# Shaping a nanobody for a bacterial putative ATPase

A tryptophan on a β-strand was the landmark of this site on the target, a bacterial putative ATPase. Around it lay nonpolar side chains and acidic groups. All structures and binding outcomes described here were computed, and none came from an assay.

Target sequence: MQSLEKTSDVYGRAFEHFIALELRAYLSYRRLRSPLSYWQSQQHQEVDFIVGDDIAIEVKSADKIHDKHLKGIRLLKQENICKKYMVISHDLIHRKEEGIDIIHWKYFLEKLWNDDLL

Starting nanobody: DVQLVESGGGLVQAGGSLRLSCAASGFTFSDYSMYWGRQAPGKGREWVSGIIASGSSMAYASSVKGRFTISRDNAKNTLYLQMNNLKPEDTALYYCVKGDKDRFGPGGGLDPYYYWGQGTQVTVSS

Predicted starting complex, target first:
């Protein structure tokens, strides 16, 4: 096999799991009691992580973030419960769209462990 | 005046399903978020899931991802928890909680203003 391509589903679940482990490690190391949960609408739209009721984090394994990737977190934002909304991916272009921060996963981890997020 | 009465617990084999109910009275049910919590033997209380007043939006602890579904019927003043693919570690006393408006769960520690039911026992055998 000339290519060792993973299916996007397998890689996406592994990438999400990696982020989950980092979030759990951070919360444990800093002895923070904020629960780590996930969000779902009645129509089964999802956002991967919510920390407490404050920070919503969607994880996408995509190299480029398009409008289709923002559907779930936009629906959650309409509930007006969380204070900060972000999408973490492989996209190198950092930007803010409709109050949602779109950032690269390495930058997210740097901010997390510098105590700039929680 | 606030009363929360859980039902639907029982003994079930691993991999099985149960549906819990919580009948609420003494407050305007449709104005408040509602939560499910649980307490396993020898452990502290654990938030499991929350649902906002309208029922349109829910949050779940990662330990129950894909297995539990919270719902509510505001016309019947009833909260539900559908539990599928049950595991021995799900063995606990399950209780419903009257929450704050528009929150998925308690933000810090437990608050004396939160109202709790007596609970319904769920036992999952291997």
């Amino acid at each position: 096999m000339q290519s060792l391509e993973k299916t996007s589903d397998v890689y996406g679940r592994a990438f999400e799991h990696f982020i989950a482990l980092e979030l759990r490690a951070y919360l444990s190391y800093r002895r923070l009691r904020s629960p780590l949960s996930y969000w779902q609408s009645q129509q089964h739209q999802e956002v991967d992580f919510i920390v407490g009721d404050d920070i919503a984090i969607e994880v996408k394994s995509a190299d480029k973030i398009h409008d289709k990737h923002l559907k779930g977190i936009r629906l959650l934002k309409q509930e007006n419960i969380c204070k900060k909304y972000m999408v973490i991916s492989h996209d190198l272009i950092h930007r803010k769209e409709e109050g949602i921060d779109i950032i690269h996963w390495k930058y997210f981890l740097e901010k997390l462990w510098n105590d700039d997020l929680l | 005046d606030v009363q929360l009465v859980e039902s639907g617990g029982g003994l079930v084999q691993a991999g099985g399903s149960l549906r819990l109910s919580c009948a609420a009275s003494g407050f305007t049910f449709s104005d408040y978020s509602m939560y499910w919590g649980r307490q396993a033997p020898g452990k502290g209380r654990e938030w499991v899931s929350g649902i906002i007043a309208s029922g349109s939006s829910m949050a779940y602890a990662s330990s129950v991802k894909g297995r539990f579904t919270i719902s509510r019927d505001n016309a019947k003043n009833t909260l539900y928890l559908q539990m599928n693919n049950l595991k021995p570690e799900d063995t606990a006393l399950y209780y419903c909680v009257k929450g704050d408006k528009d929150r998925f769960g308690p933000g810090g520690g437990l608050d004396p203003y939160y109202y709790w039911g007596q609970g319904t026992q769920v036992t999952v055998s291997s």

Numbering ran sequentially along each chain, with no antibody scheme. In the starting model, binder residues S56, M58 and Y60 paired backbone to backbone with target Q42, Q40 and Y38. The target's tryptophan, W39, met S57 from the binder's CDR2 loop and F104 from its CDR3 loop. Each mutant was built on the running best, initially this design, and its mutations were carried forward only if predicted binding improved.

## The W39 strand and nearby D53

The first mutant combined F104W and G105S in CDR3. F104 had rested against target W39, I50, L76 and I81, its backbone hydrogen-bonded to D53, which G105 only grazed. Predicted binding was improved, and this became the running best. W104 lay against target W39 and hydrogen-bonded to E79, while S105 bonded to target D53. Both side chains offered a donor to a carboxylate, a plausible benefit, though their contributions were not separated here.

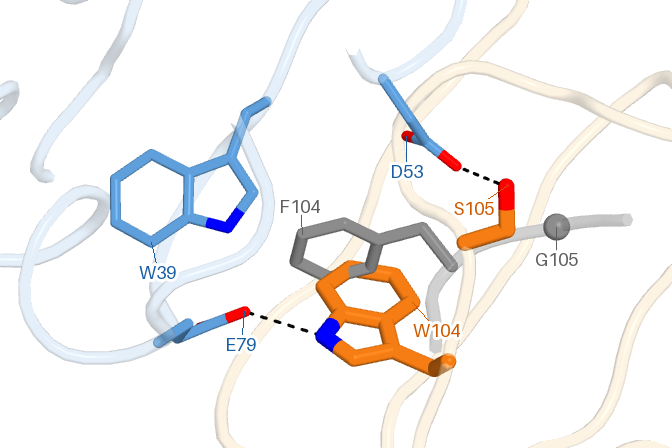
F104W and G105S, with the old binder laid onto the new pose, old side chains in gray, new ones in orange and target W39, D53 and E79 in blue. Throughout, dashed lines are the polar contacts of just the one model drawn; the text counts only contacts that most of the models share.

A59V enlarged a CDR2 alanine that lightly touched target Y38 and W39. The mutant was a poorer predicted binder. Valine only brushed these residues and S37, while binder S62 and P106 lost hydrogen bonds to target R24 and S37. Its branched side chain may have shifted the fit without adding useful packing.

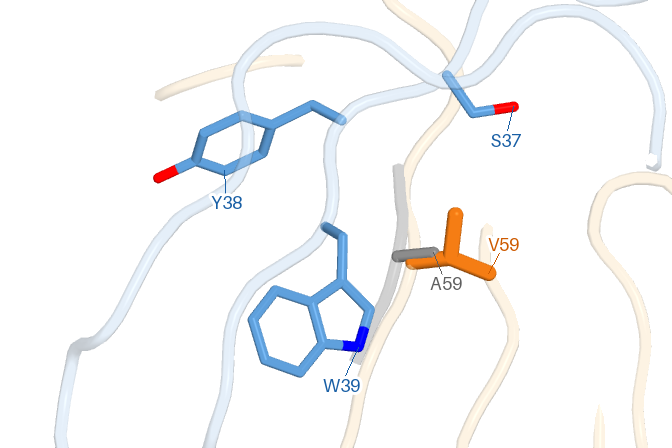
A59V beside target S37, Y38 and W39.

G55A in CDR2 came with S105L in CDR3. G55 had skimmed target Q42, and S105 had hydrogen-bonded to target D53. The pair was predicted to destabilize the complex. A55 remained marginal, and L105 leaned on D53 without bonding. Losing a polar partner for that carboxylate seemed the likelier cause, although neither mutation was tested alone.

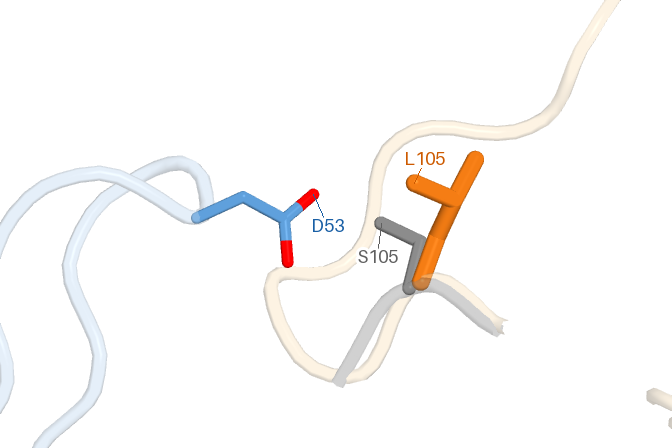
S105L beside target D53.

## The surface around I50, E79 and I81

W104L, P106T and P112D changed CDR3 together. W104 had engaged target W39 and E79, P106 had packed against target I50 and I81 with a backbone bond to S37, and P112 had no lasting contact. Predicted binding was greatly reduced. L104 reached only I81, T106 kept I50 but bonded to target G52 and D53, and D112 stayed free. The new polar contacts apparently could not replace those of the two rings.

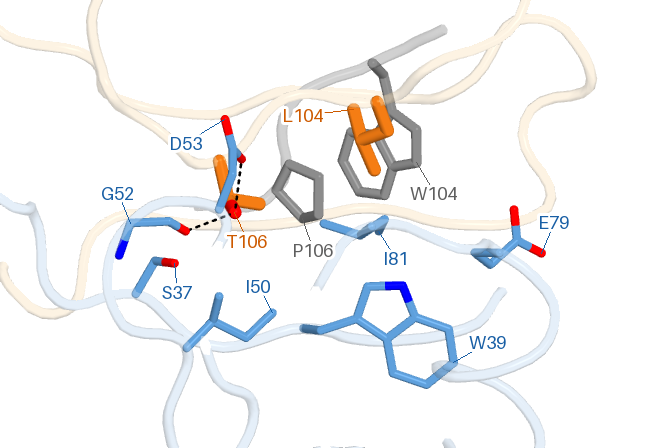
W104L and P106T among target S37, W39, I50, G52, D53, E79 and I81.

S57K and M58Y altered neighbors in CDR2. S57 had sat against target W39 and hydrogen-bonded to E79, while M58 paired with the backbone of target Q40. This was a far poorer predicted binder, and no reliable pose emerged. The bulkier side chains may have crowded the paired strands, but there were no contacts to confirm it.

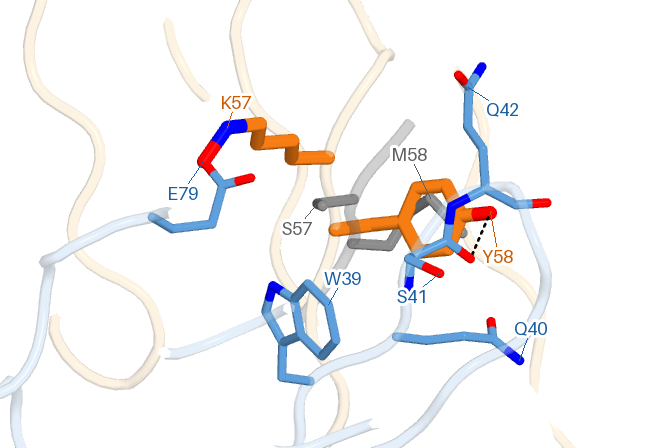
S57K and M58Y with target W39, Q40, S41, Q42 and E79.

G55H and A59F replaced small CDR2 residues that had only faint contacts, G55 with target Q42 and A59 with target Y38 and W39. They were predicted to destabilize the complex severely. H55 touched target E79, and F59 settled against W39, I50, L76 and I81. Binder W104, however, lost its W39 packing and its E79 bond, suggesting that the new rings competed for the surface it had used.

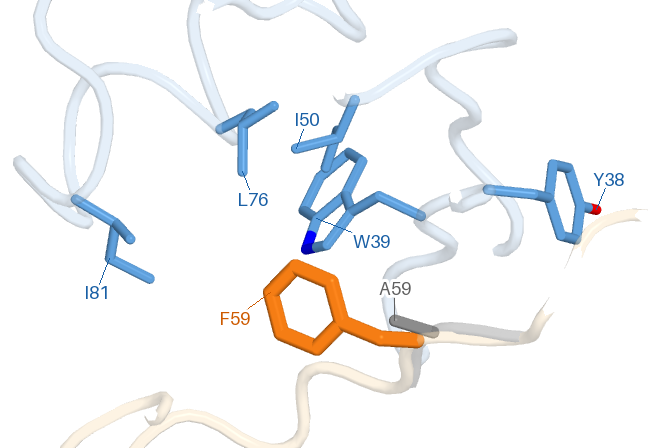
A59F among target Y38, W39, I50, L76 and I81.

S57V alone exchanged the serine that met target W39 and E79 for a branched, nonpolar residue. Predicted binding was sharply reduced, and the binder could not be placed with confidence. Valine both removed a hydroxyl and added bulk, and either could have been responsible.

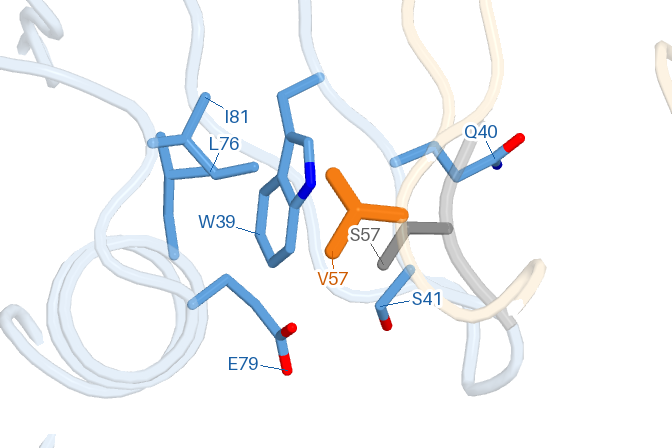
S57V with target W39, Q40, S41, L76, E79 and I81.

W104L and P106T were next tried as a pair, replacing the indole at target W39 and E79 and the proline at target S37, I50 and I81. The mutant was a much poorer predicted binder. L104 again touched only I81, and T106 again bonded to target G52 and D53. The earlier loss had therefore not required P112D.

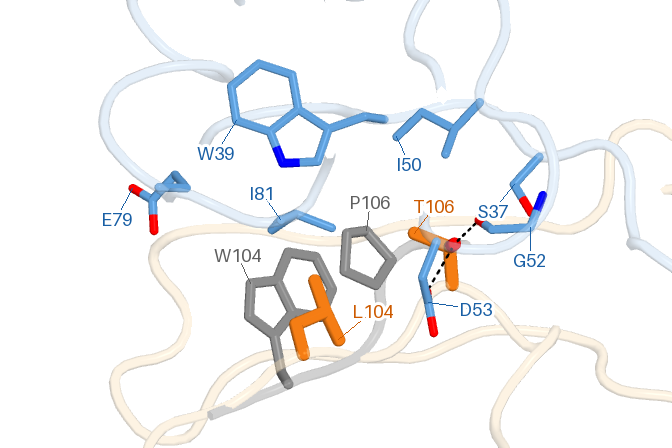
W104L and P106T beside target S37, W39, I50, G52, D53, E79 and I81.

## From the P35 and D53 loops to W39

G109L gave a side chain to a CDR3 position that had scarcely reached target P35. It was predicted to stabilize the complex and joined W104 and S105 in the running best. L109 packed against target P35, G52 and D53, and binder framework residue W47 also gained contact with P35. Leucine probably filled unused space at the edge of the interface.

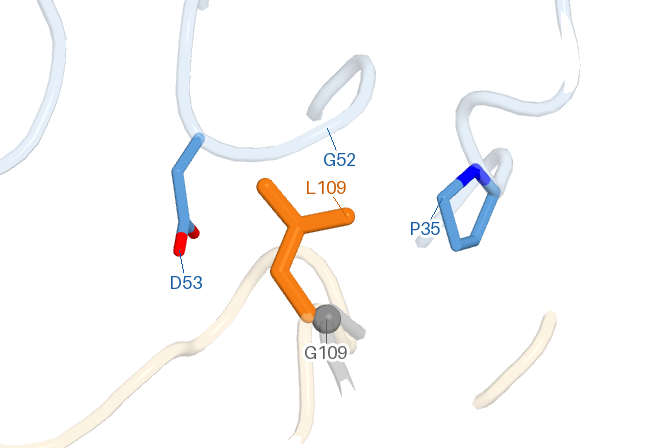
G109L beside target P35, G52 and D53.

W104S put a small hydroxyl-bearing side chain in place of the indole that lay against target W39 and bonded to E79. Predicted binding was strongly reduced, with no dependable pose. Serine could still donate a hydrogen bond, but was presumably too short to span those two residues.

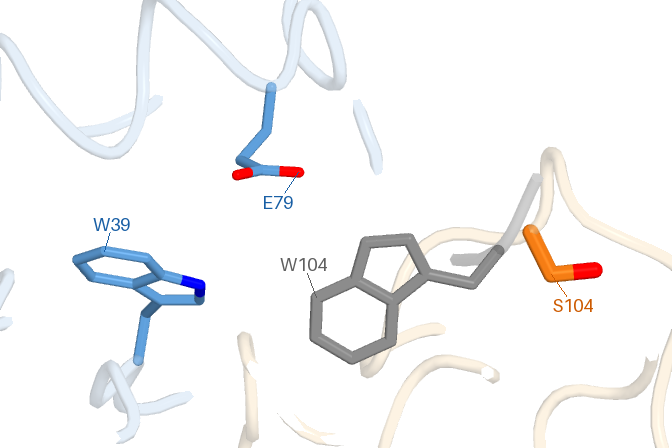
W104S with target W39 and E79.

P106T was then combined with L109I. The proline had contacted target S37, I50 and I81, and the leucine had covered target P35, G52 and D53. A far poorer predicted binder resulted. T106 once more traded S37 and I81 for G52 and D53, while I109 held no steady contact. Isoleucine, branching nearer the backbone, may have lacked the right shape, or T106 may have moved the loop.

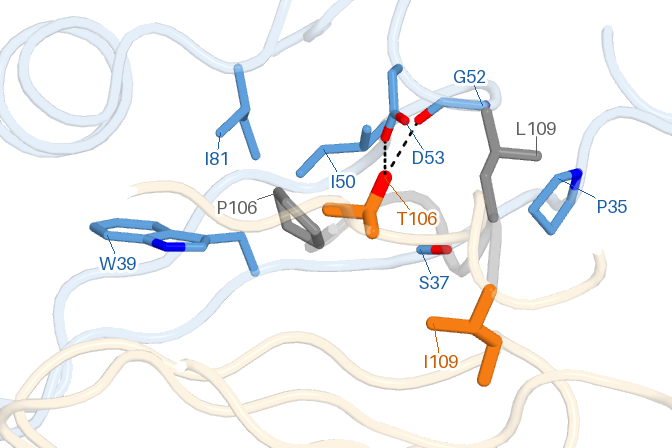
P106T and L109I among target P35, S37, W39, I50, G52, D53 and I81.

S57A and S105Y replaced the serines that hydrogen-bonded to target E79 and D53, respectively. The pair was predicted to destabilize the complex greatly, and its pose was uncertain. Since alanine added no bulk, a need for the S57 hydroxyl would fit the alanine, valine and lysine mutants alike, though the large Y105 could also have caused this loss.

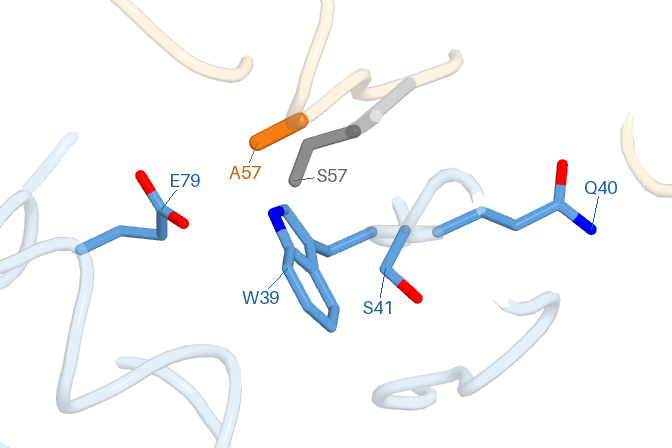
S57A with target W39, Q40, S41 and E79.

G107K placed a positive charge where a CDR3 glycine had bonded through its backbone to target D53. Predicted binding was greatly reduced. K107 lay along target G52 and D53 and formed a salt bridge with D54, but binder P106 lost target S37 and I50, and W104 lost its packing against target E79. Glycine likely allowed a loop shape worth more than the added charge pair.

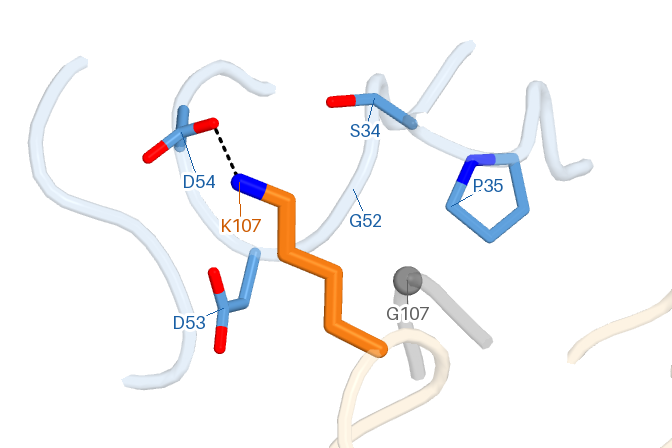
G107K near target S34, P35, G52, D53 and D54, with the old binder laid onto the new pose.

S56D in CDR2 accompanied P106N and G107N in CDR3. The old residues had made backbone bonds to target Q42, S37 and D53, respectively, and P106 had also covered I50 and I81. This mutant was a much poorer predicted binder. D56 kept its pairing, N106 bonded to target S37, G52 and D53 but left both isoleucines, and N107 merely rested on G52 and D53. Extra hydrogen bonds again seemed a weak substitute for nonpolar packing and loop shape.

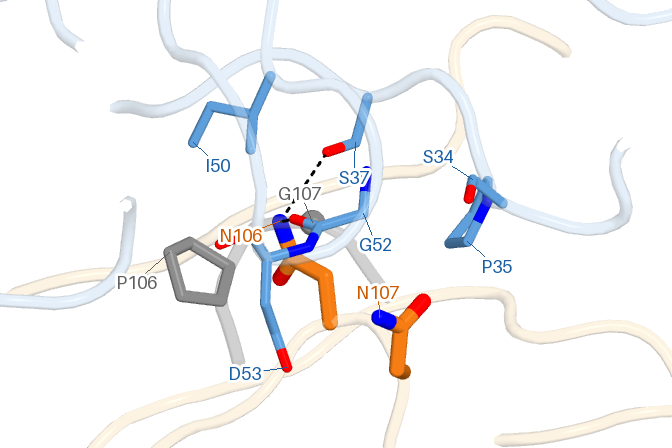
P106N and G107N near target S34, P35, S37, I50, G52 and D53, with the old binder laid onto the new pose.

## The Q42 and E79 side

I52K and S56E in CDR2 were combined with P112D in CDR3. Of the old residues, only S56 had a steady contact, its backbone pairing with target Q42. Predicted binding was improved, and all three mutations entered the running best. K52 packed against target E79, E56 kept the pairing, and D112 remained without a partner. A lysine near an acid may have been electrostatically favorable, but no salt bridge appeared, and no single mutation could be credited.

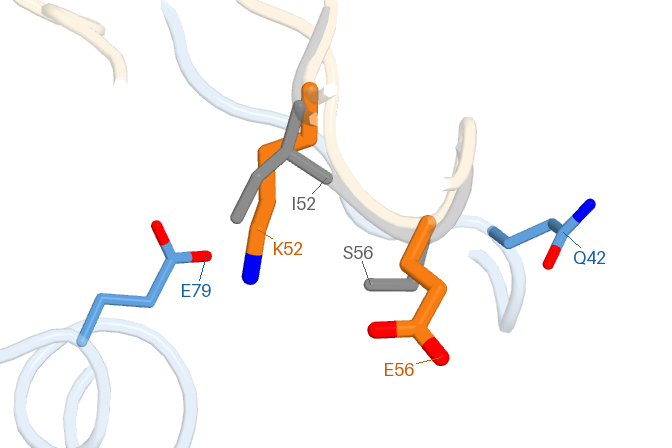
I52K and S56E beside target Q42 and E79.

W104F restored the original phenylalanine where tryptophan had packed against target W39 and bonded to E79. The reversion was predicted to destabilize the complex. F104 only grazed target W39 and I81. This single mutation suggested that aromatic character was not enough, and that the indole's size and NH donor suited the site, a combination that leucine and serine also lacked.

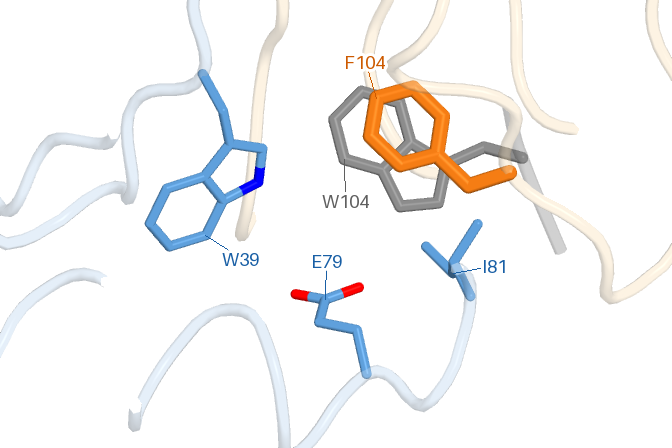
W104F beside target W39, E79 and I81.

## The whole interface

The best design overall carried I52K, S56E, F104W, G105S, G109L and P112D. It was a far better predicted binder than the start, with a confidently modelled interface.

Final nanobody: DVQLVESGGGLVQAGGSLRLSCAASGFTFSDYSMYWGRQAPGKGREWVSGIKASGESMAYASSVKGRFTISRDNAKNTLYLQMNNLKPEDTALYYCVKGDKDRWSPGGLLDDYYYWGQGTQVTVSS

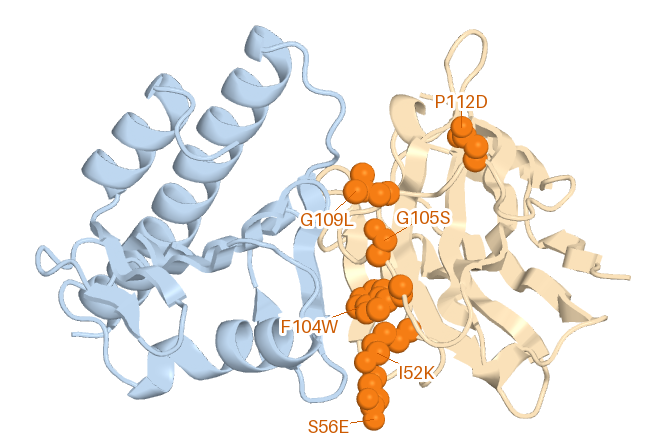
The final complex, with the target in pale blue, the binder in pale orange and side chains that differ from the start as orange spheres.

The predictions favored a binder that paired its backbone at positions 56, 58, 60 and 62 with target Q42, Q40, Y38 and L36. Framework W47 on target P35 and S37, and the K65 salt bridge to target E16, accompanied that pairing but were never varied. Single mutations gave the clearest preferences: a small serine at 57 and a tryptophan at 104, each meeting target W39 and bonding to E79, a glycine at 107, and a leucine at 109 to cover target P35. Combined mutations gave less direct support to serine at 105 for target D53, proline at 106 for target I50 and I81, and lysine at 52 near target E79.

The predictions disfavored added bulk at binder position 59, replacing S57, shrinking W104, and gaining polar contacts at 106 or 107 at the expense of the loop's existing packing.